Side-chain replacements in a minibinder for a CRM domain-containing protein

The starting design is a helical minibinder of 69 residues, and modelling cannot place it reliably on its target, a CRM domain-containing protein from a Gammaproteobacteria bacterium. All structures and binding effects described here are computed; none is measured.

Target sequence: MFKKNAQKKYLRKLGHKLKPVVFIGNSGLSESVLKELFSTINHHELIKIKIKASNRIIRDQIIDEICKKTATQLVTQIGGIALIYKKNPETPKIKLPK

Starting design: MSKEELLERAWEIIDKLPQEQAVEIHDLAEEVGEDEFAKVIERAPPPTYEIILKLLKEAKEEKEKRENQ

Folding the sequences together gives this model.
Amino acid sequence: MFKKNAQKKYLRKLGHKLKPVVFIGNSGLSESVLKELFSTINHHELIKIKIKASNRIIRDQIIDEICKKTATQLVTQIGGIALIYKKNPETPKIKLPK
Amino acid sequence: MSKEELLERAWEIIDKLPQEQAVEIHDLAEEVGEDEFAKVIERAPPPTYEIILKLLKEAKEEKEKRENQ
């Protein structure tokens, strides 16, 4: 959970030019996709993902499940594209504004 | 166009904007909600930054009127 709007805006700014790096299709959130998500978010801390789902309800459920299982925070979401963040306490790369 | 197609189009537009303008659009879209943002994109052909910004500000004002009454 972001404690200040400034932190959320900063992450949105950093993520603006990112391209989606993990694609989740109609088969949903497999074990292999989860392993890819864990590796990618731990390495980059801030990633953009694209979810193609059969309907909005399923899409939003998949995004919620991703955030819960990877312990990431949702920065922004419009449609099937979501920007998610998780600080790597061992090798932090992104410094959030106060 | 479906809502999902409109929102995907919105991302394509946002990706081409300068960073400060993109953040401004994101803030307003989040405030008014996904349904209203899709309506704005649908109403704004051609969907330029200025038209989208104007329509989002109008949607925000209308939402605030309803919530503050």

Each variant is built from and compared with the current lead, initially the starting design. Replacements always refer to the binder.

For the E34D variant, predicted affinity relative to the current lead falls. The replacement shortens an acidic side chain in helix 3. Neither design docks reliably, so contacts cannot explain the difference, and E34 is kept.

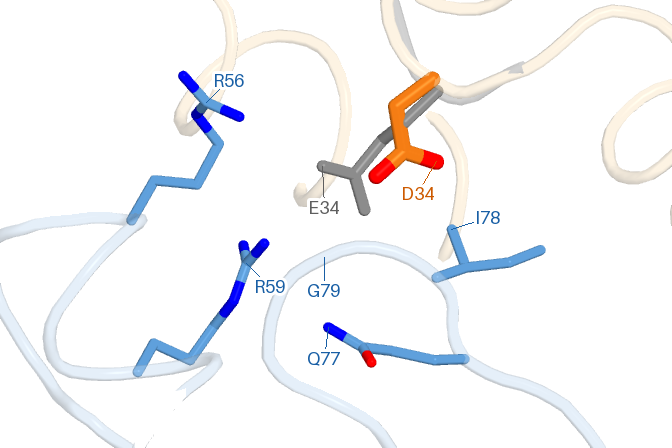
E34D near target R56, R59 and G79, with the old side chain gray, the new one orange and target residues blue. Each close-up shows one of several predicted models, with close polar atoms joined by dashes; a bond that most other predictions lack is treated as absent in the text.

Taken on its own, E8L appears binding-neutral in the model. Exchanging this helix 1 acid for a hydrophobic residue leaves the binder's placement unresolved, and the lead is unchanged.

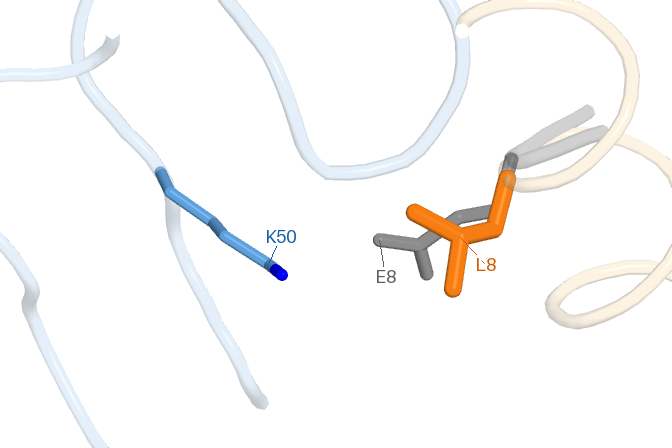
E8L beside target K50.

Between H26M and the current lead, predicted binding favors the variant by a wide margin. The binder now adopts a defined pose, with M26 in helix 2 resting against target R12 and I78. Flexible, nonpolar methionine probably fits between the arginine's hydrocarbon stem and the isoleucine better than a polar ring does. This variant becomes the lead.

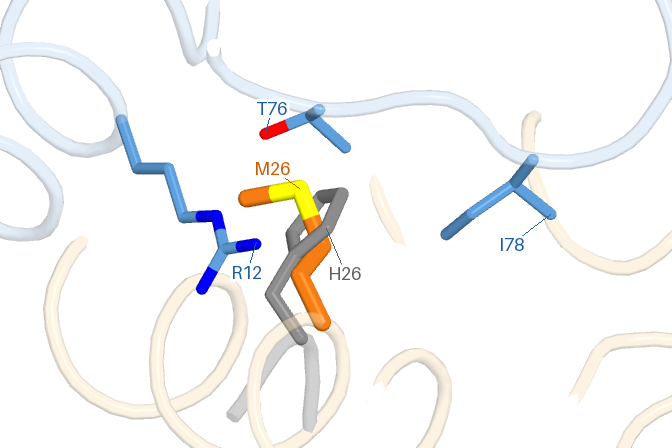
H26M with target R12, T76 and I78.

The computed affinity of E4N+E34R comes out far behind that of the current lead, and the defined pose is lost. E4 in helix 1 has no persistent target contact, whereas E34 forms salt bridges with target R56 and R59 and a hydrogen bond to the G79 backbone. A positive charge facing those arginines is the likelier cause, although the two replacements are not separated. Both are discarded.

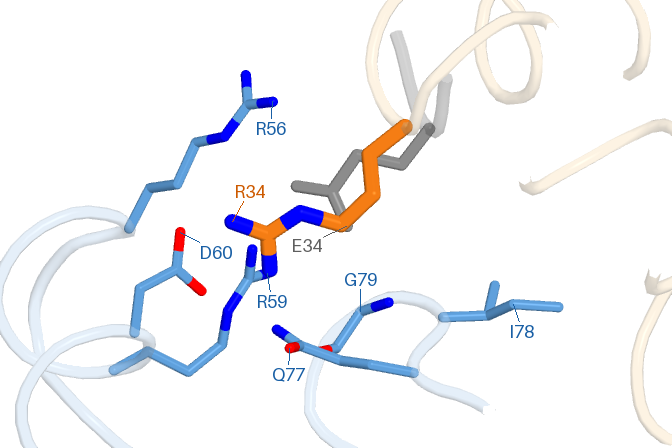
E34R near target R56, R59 and G79, with the variant laid onto the earlier design's pose.

The E34K+F37A variant shows much poorer predicted binding, with no reliable docking. Lysine reverses the charge facing target R56 and R59, while alanine removes the helix 3 aromatic ring that lies against target I78. Either change could be responsible, and neither is kept.

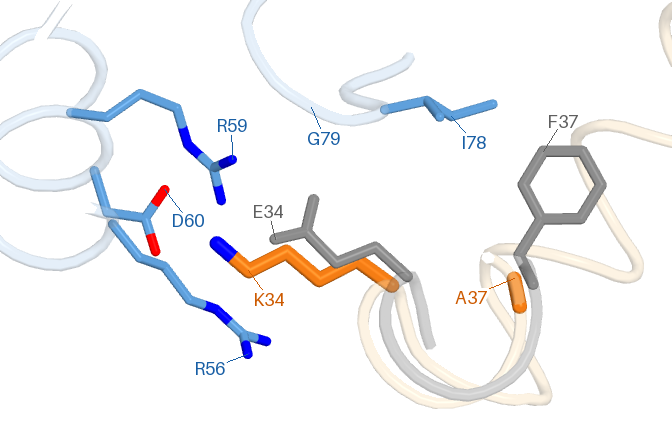
E34K+F37A near target R56, R59 and I78, with the variant laid onto the earlier design's pose.

With I14V, the binder is expected to hold the target far more loosely, and its placement becomes uncertain. I14 in helix 1 hydrogen-bonds to target H16 through its backbone, which valine could also do, so that contact does not explain the result. The missing carbon may matter for local packing. Isoleucine stays.

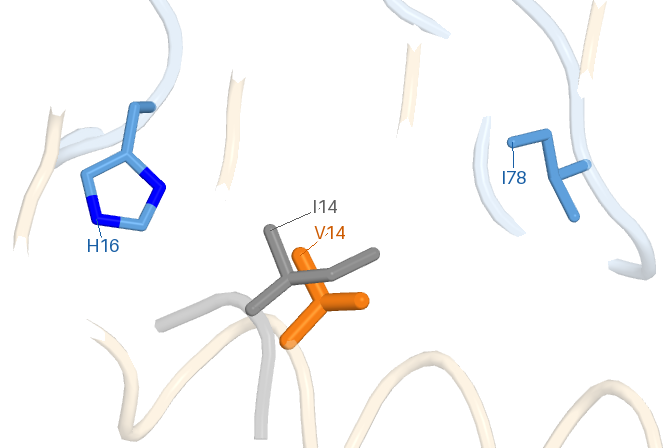
I14V with target H16 and I78.

For the D15E variant, predicted affinity rises above that of the current lead. The longer acid in helix 1 keeps its backbone hydrogen bond to target K17 and adds a salt bridge with target K48. Binder L7, W11 and M26 gain packing against target I78, K48 and T76, respectively, while hydrogen bonds from binder I14 and Q19 disappear. The gain may therefore reflect a general reseating of the helices. D15E joins the lead.

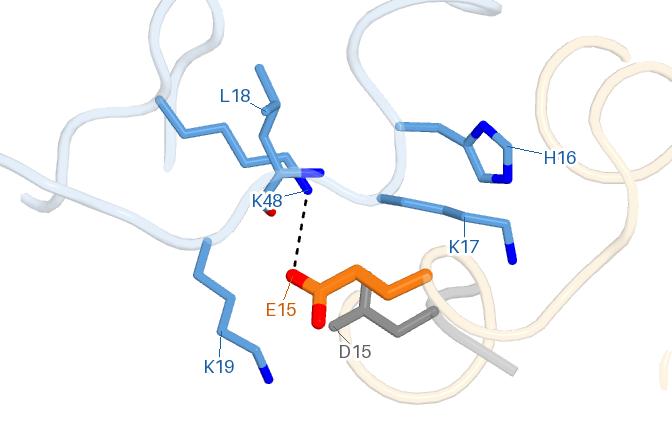
D15E with target K17, K19 and K48.

Taken together, E30Q+E34K appear to disfavor binding strongly in the model, leaving no dependable pose. In the lead, E30 in helix 2 pairs with target K8 and R12, and E34 with target R56 and R59. Neutralizing one acid and reversing the other plausibly undermines both attachments, but their shares are unknown. The lead keeps both acids.

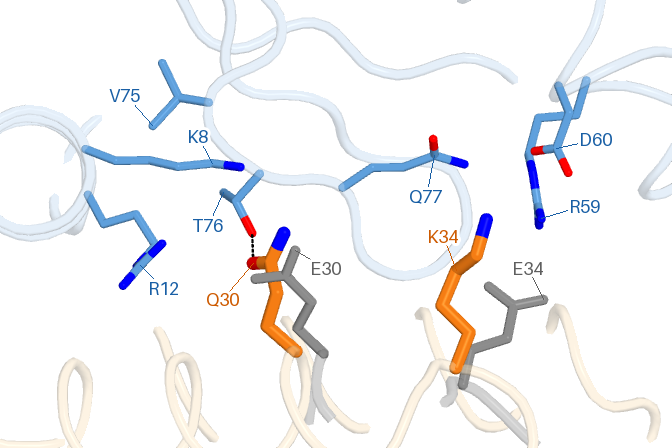
E30Q+E34K with target K8, R12 and R59.

When Q19W is set against the current lead, the predicted advantage lies heavily with the lead. Q19 in helix 2 sits against target K13 and H16, whereas the tryptophan variant has no settled placement. The bulky ring probably cannot fit beside this target helix, and it is dropped.

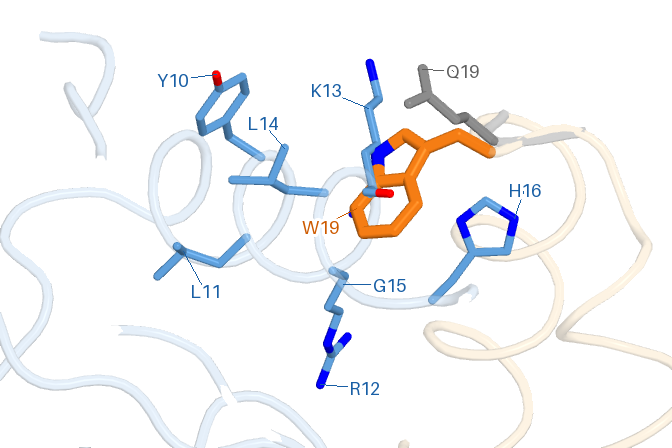
Q19W near target R12, K13 and H16, with the variant laid onto the earlier design's pose.

The computed affinity of E34D, now made in the docked lead, comes out about even. Aspartate retains the salt bridge with target R59 and the hydrogen bond to the G79 backbone, but loses the pairing with R56. In this background a shorter acid seems sufficient, although the same replacement lowered predicted affinity in the starting design. E34 remains.

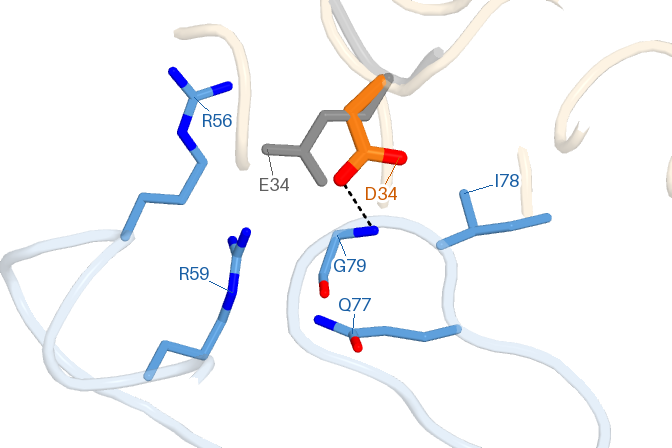
E34D with target R56, R59 and G79.

The E15M variant shows essentially unchanged predicted binding. Methionine gives up the salt bridge with target K48, keeps the backbone hydrogen bond to K17, and lies along K17 and K19. Nonpolar contact with the lysine stems may compensate for the lost charge pair. The lead keeps E15.

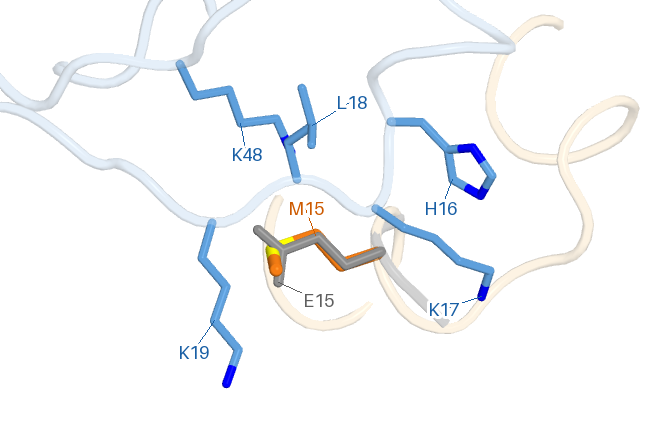
E15M with target K17, K19 and K48.

With M26W, the binder is predicted to grip the target much more loosely. Methionine contacts target R12 and T76; tryptophan contacts T76 and I78 but leaves R12. Binder L7 also loses target I78, and W11 loses both its packing on T76 and its hydrogen bond to the I78 backbone. The large, rigid ring seems to displace helix 1 from the target strand, so M26 is retained.

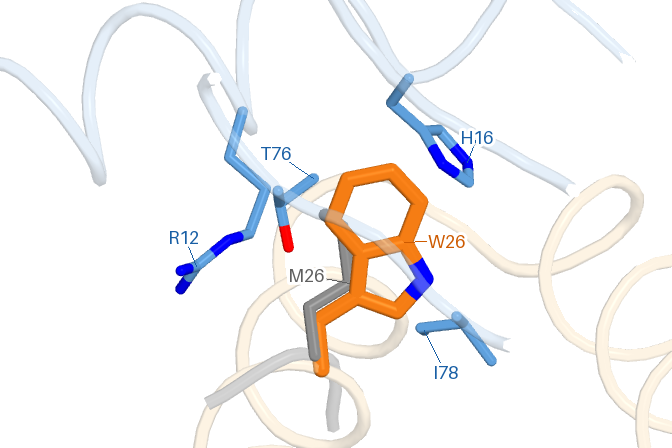
M26W with target R12, T76 and I78.

For the E15D+K16R variant, predicted affinity falls sharply. Aspartate still pairs with target K48 but loses the backbone hydrogen bond to K17. Binder K16 only grazes target K17, and arginine there makes no lasting contact. The hydrogen bonds from binder I14 and Q19 return, while L7 leaves target I78 and M26 leaves T76, largely undoing the rearrangement seen with D15E. This points toward the aspartate, though K16R may contribute. Neither is adopted.

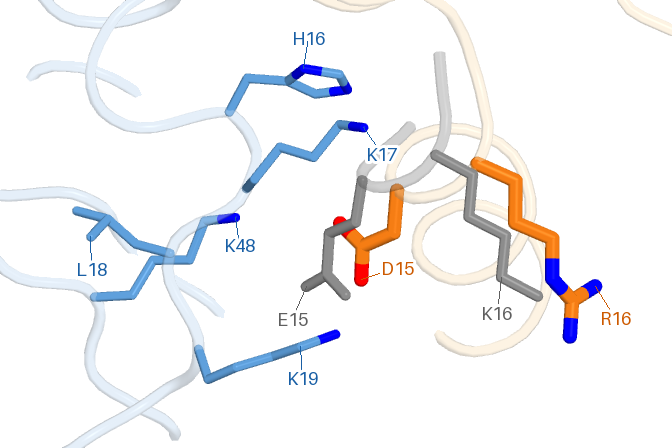
E15D+K16R with target H16, K17 and K48.

Taken alone, E15R appears roughly neutral for modelled binding. Arginine hydrogen-bonds to the backbone of target K17 and rests against K17 and K19, despite sharing the charge of K19. The K48 salt bridge is gone, as are contacts of binder L7 with target G79 and M26 with T76. Since glutamate, methionine and arginine perform alike, length seems to matter more than charge here. The lead is unchanged.

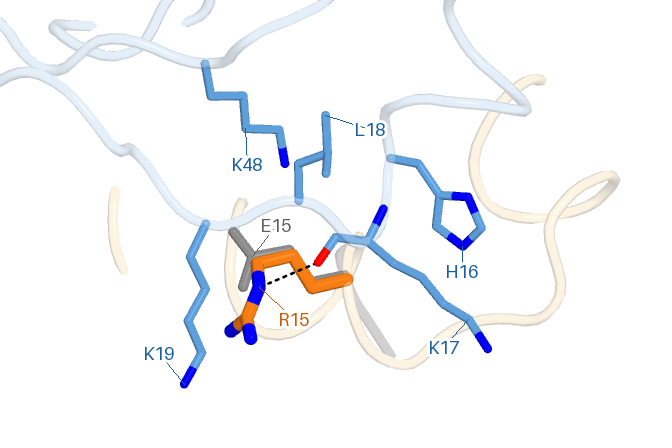
E15R with target K17, K19 and K48.

Comparing I51T with the current lead, predicted binding favors the variant. Neither isoleucine nor threonine at this helix 4 position makes a steady target contact, so the interface offers no explanation. An indirect effect on the binder's fold is possible. I51T is carried forward.

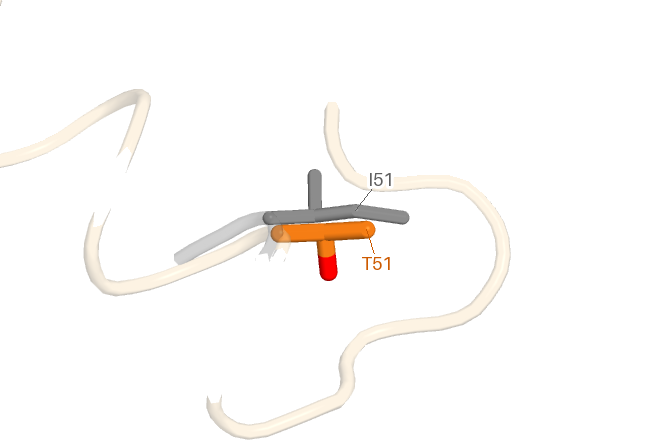
I51T, with no target residue close enough to be drawn.

The computed affinity of K3L+Q19P comes out ahead of the current lead's. In helix 1, leucine replaces a lysine that sits near the like-charged target R56, and packs against that arginine instead. P19 keeps glutamine's contact with target K13 and adds H16, while binder E20 loses its salt bridge with K13. Relief of repulsion and a compact proline at the start of helix 2 are both plausible benefits, but neither is tested alone. Both enter the lead.

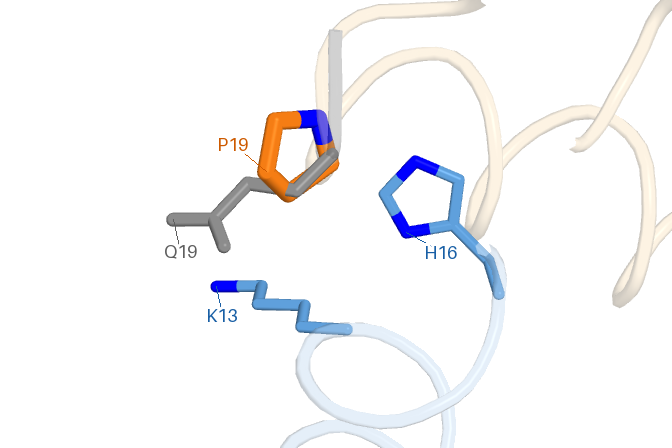
Q19P with target K13 and H16.

The best design overall carries K3L, D15E, Q19P, H26M and I51T. It has a well-defined modelled interface and is predicted to bind far better than the starting design.

Final design: MSLEELLERAWEIIEKLPPEQAVEIMDLAEEVGEDEFAKVIERAPPPTYETILKLLKEAKEEKEKRENQ

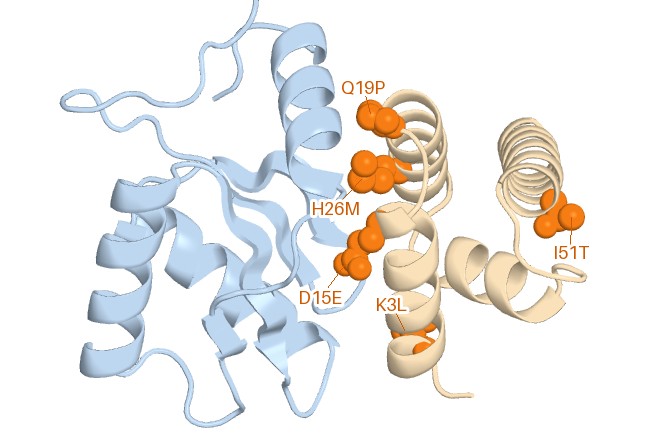
The final complex, with the target pale blue, the binder pale orange and side chains that differ from the start as orange spheres.

The predictions favor a binder that covers the target's exposed strand residues with nonpolar side chains and meets the surrounding positive charges with acids. Binder L7, W11 and F37 gather on target I78, with W11 also reaching K48, T76 and I81. Along the neighboring target helix, M26 rests on R12, V23 on K9, R12 and K13, and I14, P19 and A22 on H16. Among the acids, binder D27 and E30 together engage target K8, K9 and R12, E34 and D35 engage R56, E34 also reaches R59, and E8 pairs with K50. Several of these roles are inferred from the structure alone.

Among the residues tried, the predictions favor flexible methionine at binder position 26, isoleucine at 14, an acid at 34 and a side chain longer than aspartate at 15. They also favor L3 with P19, and T51 for reasons the contacts do not reveal. They argue against tryptophan at 19 or 26 and valine at 14. On the evidence of combined replacements only, they also discourage a positive charge at 34 and the loss of E30 or F37.